# A nanobody on the loops and helix of a thioredoxin domain

The surface covered by this nanobody joined a short helix, the loops around it and parts of the strands nearby, on a thioredoxin domain-containing protein from Rikenellaceae. All structures and outcomes here were computed rather than measured, so the predicted effects on binding may be mistaken.

Target sequence: MAILAIPLHAQRLVIGERVPDLNITQWLNGAPVSDGKAVMVEFYHSSNPKGAERLAQLDELAKSYGDRLAVIVVTREKDDAVISSLLGGNPSYRVGYDGDGSVFSAFSARYVPYSVIYDKRGRILWVGNPSSLSAADVADIIH

Starting nanobody: EVQLVESGGGLVQAGGSLRLSCVASGITLDSDILAWYRQPPGNERDWVATIYRSLTFYADSVKGRFTVSRDNAKNTLYLQMNSLEPEDTATYYCWDVDRDIWGQGTLVTVSS

The predicted pose of the binder on its target:
């Protein structure tokens, strides 16, 4: 009976629906300025062997499209190498700490890299593995 | 009781310097992630600096003028503020990010 007490609708996000609340209070390099912008939330874990390359791509997106896109990276890790990789270049993306995993769970982040892009009204525009997303793809998604 | 207490604020002329301290009581200040924020009068609380162990990160508005550091033997987090400008006027807060504990703040006023 315990299975019936747990909602199953949190298994994935659906394009066109409202994004879950991003309940992050612990911002490592400042909270994002997201009002009036599309938002890209990417979930990070050091197990991604291309993590450094991906973070560089996210920094470029944040720099190139900062007037219409807020870029957020979510981590649960506090290892020295992880924090240095996330913040060492003084990036334009903002890093949120999800120590208890509640944001990972709310966004159904079960693998990395995993991204959710939503518009200024909170409607999901794209969700999935961003490894094949180019900067041009992101620009087309957010208009 | 577990507390963070900021001190060292006050009135200073533009171009001057202040050093803020944040002393922990009731705990050892051994968290990996510690930060400074500030709240200018009538405004939102803004990020200033973060220290992660030996690594430091700064808001663009203070980079090169402010230095965050820690002295574990004194259970203290510091913010050295140089070349102060009137725009630095704010209540400054320390934050133990790992424990999610804020200090009560210390007021810095920079006069022209």
């Amino acid at each position: 009976m315990a299975i019936l007490a747990i909602p199953l609708h949190a298994q994935r996000l659906v394009i066109g629906e409202r994004v879950p609340d991003l309940n992050i209070t612990q911002w490592l390099n400042g909270a994002p300025v997201s009002d009036g912008k599309a938002v890209m939330v990417e979930f990070y874990h050091s197990s991604n062997p291309k993590g450094a390359e991906r973070l560089a791509q996210l920094d470029e997106l944040a720099k190139s499209y900062g007037d219409r896109l807020a870029v957020i990276v979510v981590t649960r890790e506090k290892d020295d190498a992880v924090i240095s990789s996330l913040l060492g270049g003084n990036p334009s993306y903002r890093v949120g700490y999800d120590g208890d995993g509640s944001v990972f769970s709310a966004f159904s982040a079960r693998y990395v890299p995993y991204s959710v892009i939503y518009d200024k009204r909170g409607r999901i525009l794209w969700v999935g593995n961003p490894s094949s997303l180019s900067a041009a793809d992101v620009a087309d998604i957010i208009h | 009781e577990v507390q963070l207490v900021e001190s060292g604020g006050g009135l200073v002329q533009a171009g001057g310097s202040l050093r803020l301290s944040c002393v922990a009581s009731g705990i050892t200040l051994d968290s990996d992630i510690l930060a400074w924020y500030r709240q200018p009068p009538g405004n939102e609380r803004d990020w200033v600096a973060t220290i992660y162990r030996s690594l430091t990160f700064y808001a663009d508005s203070v980079k090169g003028r402010f230095t965050v550091s820690r002295d574990n033997a004194k259970n203290t987090l510091y913010l050295q503020m140089n070349s102060l400008e009137p725009e630095d006027t704010a209540t400054y807060y320390c934050w133990d990010v790992d424990r999610d504990i804020w200090g009560q703040g210390t007021l810095v006023t920079v006069s022209s």

The target offered a loop from T25 to A31, a charged stretch from K78 to D80, and the greasy helical side chains I83 and L87. Residues are numbered sequentially along each chain, not by an antibody scheme. Each mutant was built from and compared with the reference, the best design up to that point.

## Across the three CDRs

The first mutant combined Y52W in CDR2 with W95E in CDR3, and it ranked far better. Binder Y52 had hydrogen-bonded to the backbone of target K78 and lain against K78, D80 and I83. In a shifted pose, the tryptophan rested on the helix at I83 and S84, a plausible seat for a broad ring. Binder position 95 only grazed the target before and after. The shift cost binder D98 its salt bridge to target K78, while framework Y37 gained a hydrogen bond to the backbone of target A31. Neither swap could take sole credit, and both were carried forward.

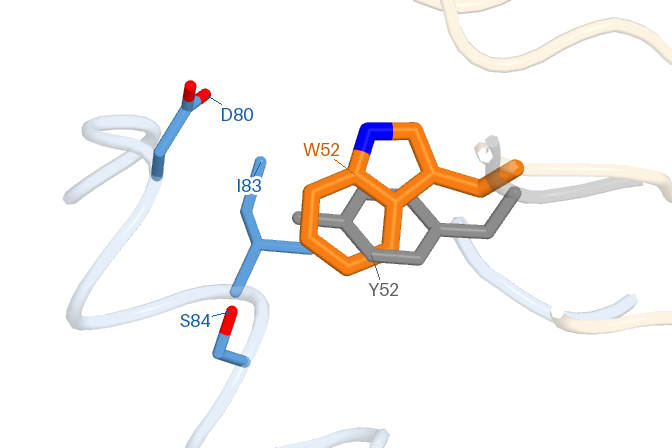
Y52W beside target D80, I83 and S84, with the old binder laid onto the new pose; the old side chain is gray, the new one orange and the target's residues blue. These views use one predicted model apiece and draw its polar contacts as dashes; a bond that most other predictions lack is treated as absent in the text.

With F57Y in CDR2 and D100V in CDR3, predicted affinity fell sharply. Binder F57 had touched target N29, L87 and N90, while binder D100 had hydrogen-bonded to T25 and leaned on Q26. The mutant could not be placed reliably. Either a hydroxyl near a greasy patch or the loss of a polar partner might have been responsible.

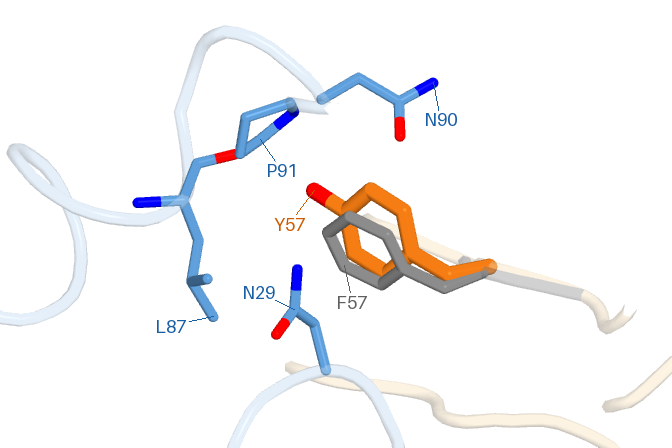
F57Y laid onto the earlier pose, near target N29, L87, N90 and P91.

D30N in CDR1 came out far behind in the prediction. Binder D30 had made no lasting contact with the target, yet neutralizing it left the binding position uncertain. The contacts did not explain this.

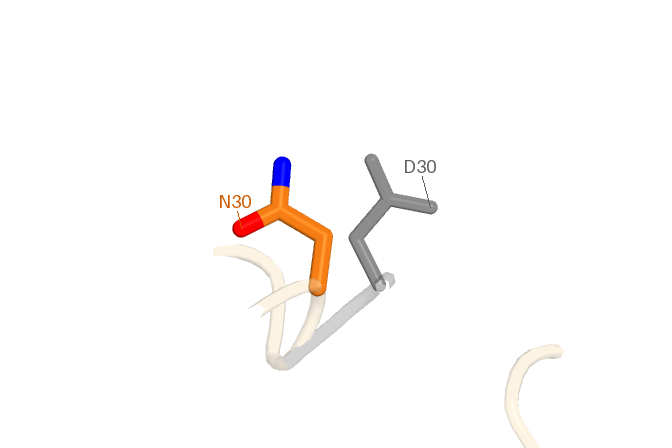
D30N laid onto the earlier pose, with no target residue close enough to draw.

## CDR3 and the flank of CDR2

The D98T mutant ranked better and became the reference. The backbone of binder D98 had made hydrogen bonds with target Q26 and K78, whereas the threonine merely brushed Q26. The pose shifted, however, bringing binder T50 and W52 against target L28 and restoring a hydrogen bond from T50 to that residue's backbone. Although other contacts were lost, the gain may have come from this closer fit around the leucine.

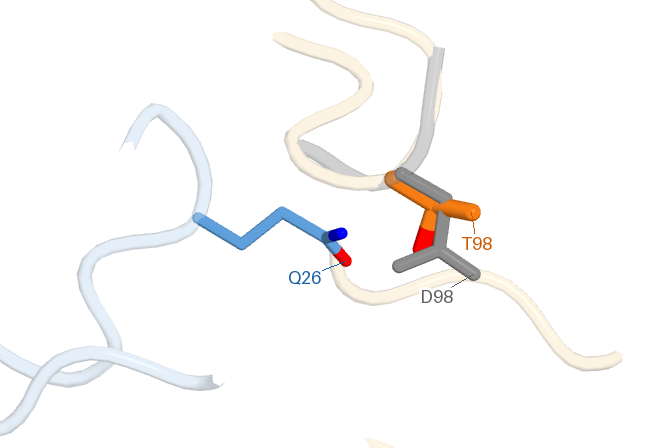
D98T near target Q26, with the old binder laid onto the new pose.

Predicted affinity dropped steeply with T98S. The binder adopted a different pose, and the light touch of its threonine on target Q26 gave way to an equally light one on K78. Serine keeps the hydroxyl but lacks the methyl group, so threonine's branched shape may have helped to set CDR3.

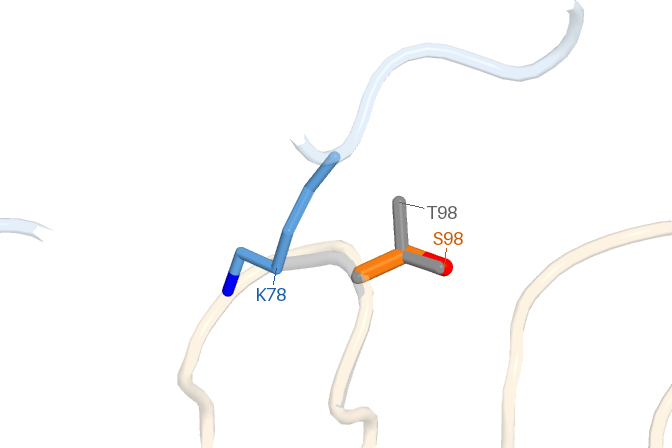
T98S near target K78, with the old binder laid onto the new pose.

Y58N, in CDR2, ranked worse. Binder Y58 had only skimmed target N90, and the asparagine skimmed R94. The accompanying shift pulled binder T50 and W52 off target L28, and new contacts with N29 and the helix apparently did not compensate.

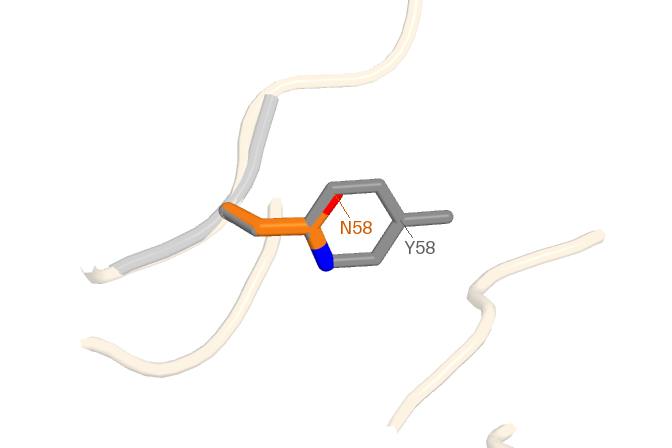
Y58N, with the old binder laid onto the new pose and no target residue close enough to draw.

The mutant carrying L55F, also in CDR2, finished far behind in the prediction. Binder L55 had nestled against target D80 and I83, but the phenylalanine lay farther along, at G88. Binder T50 lost its hydrogen bond to target L28, and W52 lost hold of L28 and Y97. The ring probably did not fit the leucine's niche.

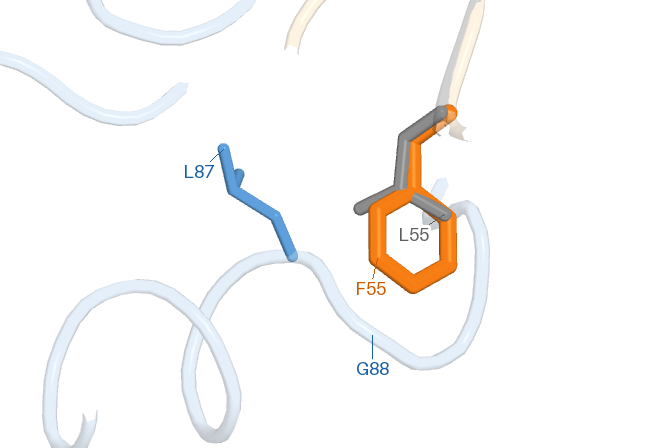
L55F near target L87 and G88, with the old binder laid onto the new pose.

Y58F together with T98R ranked far worse. Binder position 58 lost its faint contact with target N90. In a different pose, the arginine gave up threonine's touch on Q26 to lie along target K78 and hydrogen-bond to its backbone. A positive charge beside a lysine may have been unfavorable, but the two swaps could not be separated.

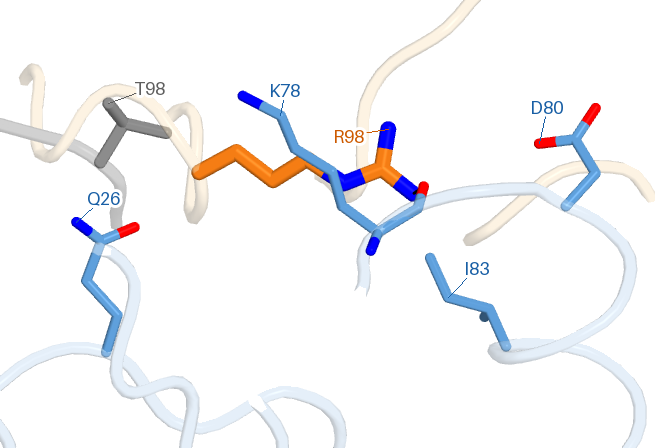
T98R with target Q26, K78, D80 and I83.

Pairing V97K with T98V in CDR3 made predicted affinity fall a long way. Binder V97 had rested against target Q26 and T98 had grazed it, but the mutant yielded no dependable complex. The added charge, the missing hydroxyl or both could have been at fault.

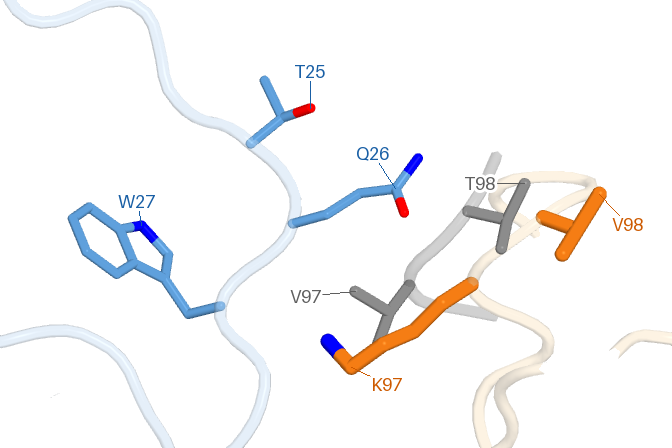
V97K and T98V beside target T25, Q26 and W27.

## CDR2 at the target's helix

R53K came out far behind in the prediction. Binder R53 had formed both a salt bridge with target D80 and a hydrogen bond to the backbone of K78. The lysine made neither and just reached S84, while a shift took binder T50 and W52 away from target L28. Charge alone was evidently insufficient, perhaps because arginine's broad guanidinium group can serve several acceptors at once.

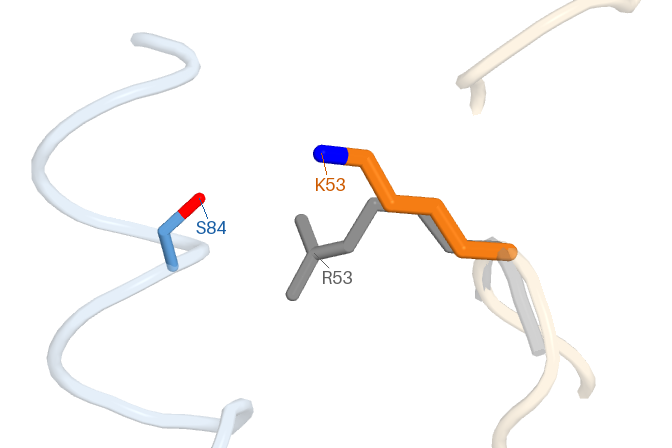
R53K near target S84, with the old binder laid onto the new pose.

R53N likewise ranked far worse. Short, neutral asparagine could not reproduce the salt bridge to target D80, and no trustworthy pose emerged. Together with the lysine result, this suggested a need for arginine's reach and geometry.

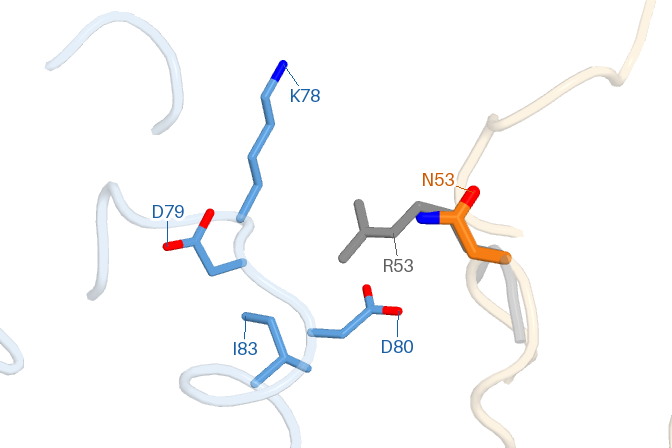
R53N laid onto the earlier pose, near target K78, D79, D80 and I83.

For L55P, predicted affinity fell heavily. The model could not settle on a complex once proline replaced the binder leucine that had covered target D80 and I83. Proline is shorter and constrains the backbone, so it may have disturbed the CDR2 turn. Like phenylalanine, it showed that being hydrophobic was not enough here.

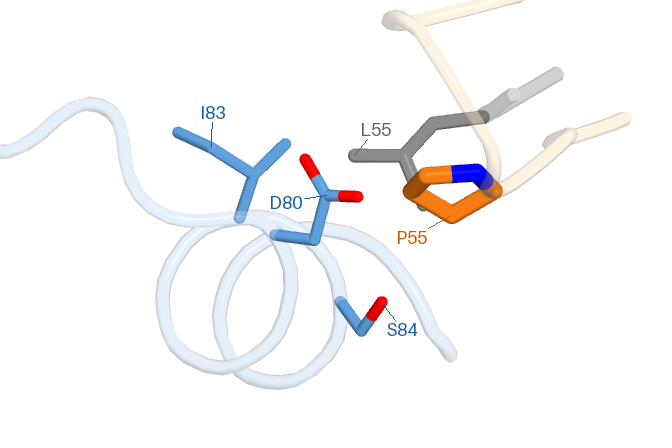
L55P beside target D80, I83 and S84.

The reversal W52Y ranked far worse. By this stage binder W52 spanned target L28, K78, I83 and Y97. In a different pose, tyrosine hydrogen-bonded to D80 and the backbone of S84 and lay along I83, S84 and L87. This swap isolated the value of tryptophan in that reference, and suggested that bridging loop and helix mattered more than extra hydrogen bonds.

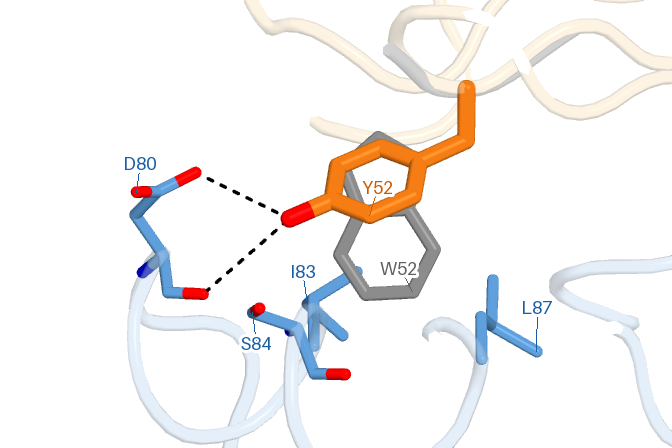
W52Y with target D80, I83, S84 and L87, the old binder laid onto the new pose.

## The target's loop and the helix beside it

Predicted affinity rose with V97Q, which was carried forward. Binder V97 had touched only target Q26. Glutamine kept that contact, extended to W27 and hydrogen-bonded to its backbone, as suits a long, neutral amide facing an exposed loop. Binder T98 also gained a hydrogen bond to target Q26, and binder I33 reached Q26 and Y97.

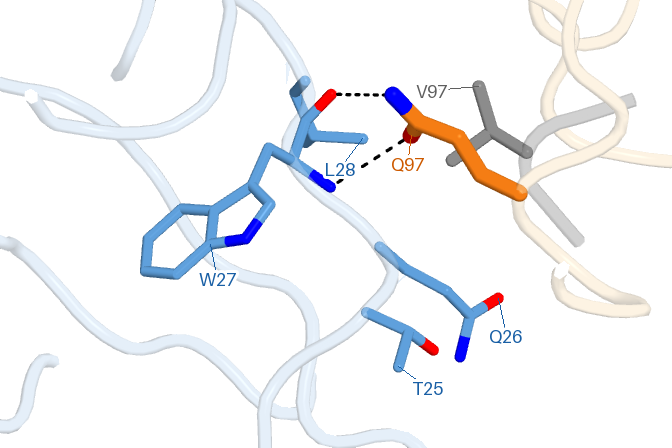
V97Q beside target T25, Q26, W27 and L28.

I33P in CDR1, combined with F57V in CDR2, ended far behind in the prediction. Binder I33 had lain against target Q26, L28 and Y97, and F57 against I83 and L87. The mutant's placement was unreliable. Both swaps reduced hydrophobic bulk at the interface, and either might have caused the loss.

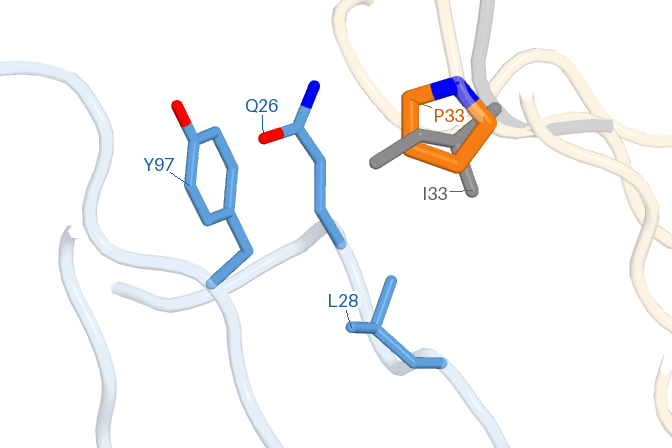
I33P beside target Q26, L28 and Y97.

The mutant with R53K and F57W ranked far worse. In a different pose, the binder's lysine again lacked arginine's bonds to target K78 and D80 and scarcely met S84. The tryptophan kept phenylalanine's contact with L87 but traded I83 for N29. Because R53K had already fared badly alone, this said little about tryptophan at position 57.

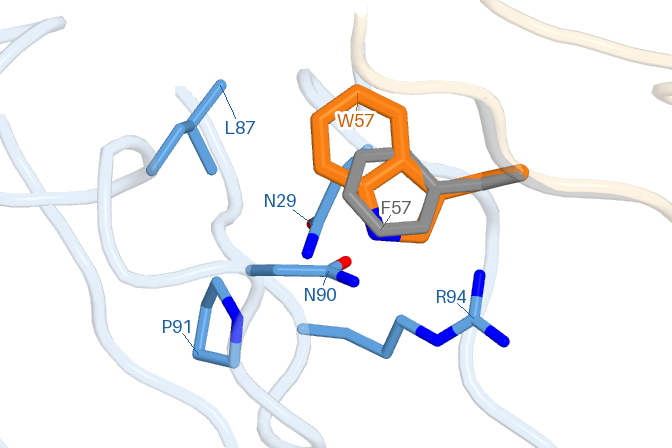
F57W near target N29, L87, N90, P91 and R94, with the old binder laid onto the new pose.

## What the surface asked of a binder

The best design carried Y52W, W95E, V97Q and D98T. It ranked far better than the start, and its interface was predicted with confidence.

Final nanobody: EVQLVESGGGLVQAGGSLRLSCVASGITLDSDILAWYRQPPGNERDWVATIWRSLTFYADSVKGRFTVSRDNAKNTLYLQMNSLEPEDTATYYCEDQTRDIWGQGTLVTVSS

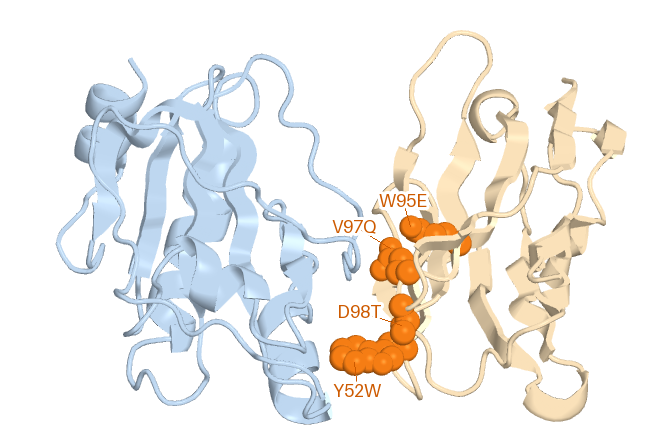
The whole final complex, with the target pale blue, the binder pale orange and the side chains that differ from the start as orange spheres.

The predictions favored a hydrophobic center with precisely placed polar groups around it. Binder W52 supplied a broad ring across target L28, I83 and Y97, with I33 and T50 also enclosing L28. At the target's helix, the preferred binder residues were arginine at 53, paired with D80, and leucine at 55, with F57 covering I83 and L87. At the target's loop, the neutral polar binder residues Q97 and T98 hydrogen-bonded to the backbone of W27 and to Q26.

The predictions argued against lysine or asparagine at binder position 53, tyrosine at 52, phenylalanine or proline at 55, and serine at 98. They also disfavored asparagine at 30 and 58, despite little or no direct contact there. Binder positions 33, 57, 95 and 100 changed only alongside other swaps, so their individual needs remained uncertain. More generally, the predictions favored keeping the binder seated on target L28, since new contacts elsewhere did not make up for leaving it in the later mutants.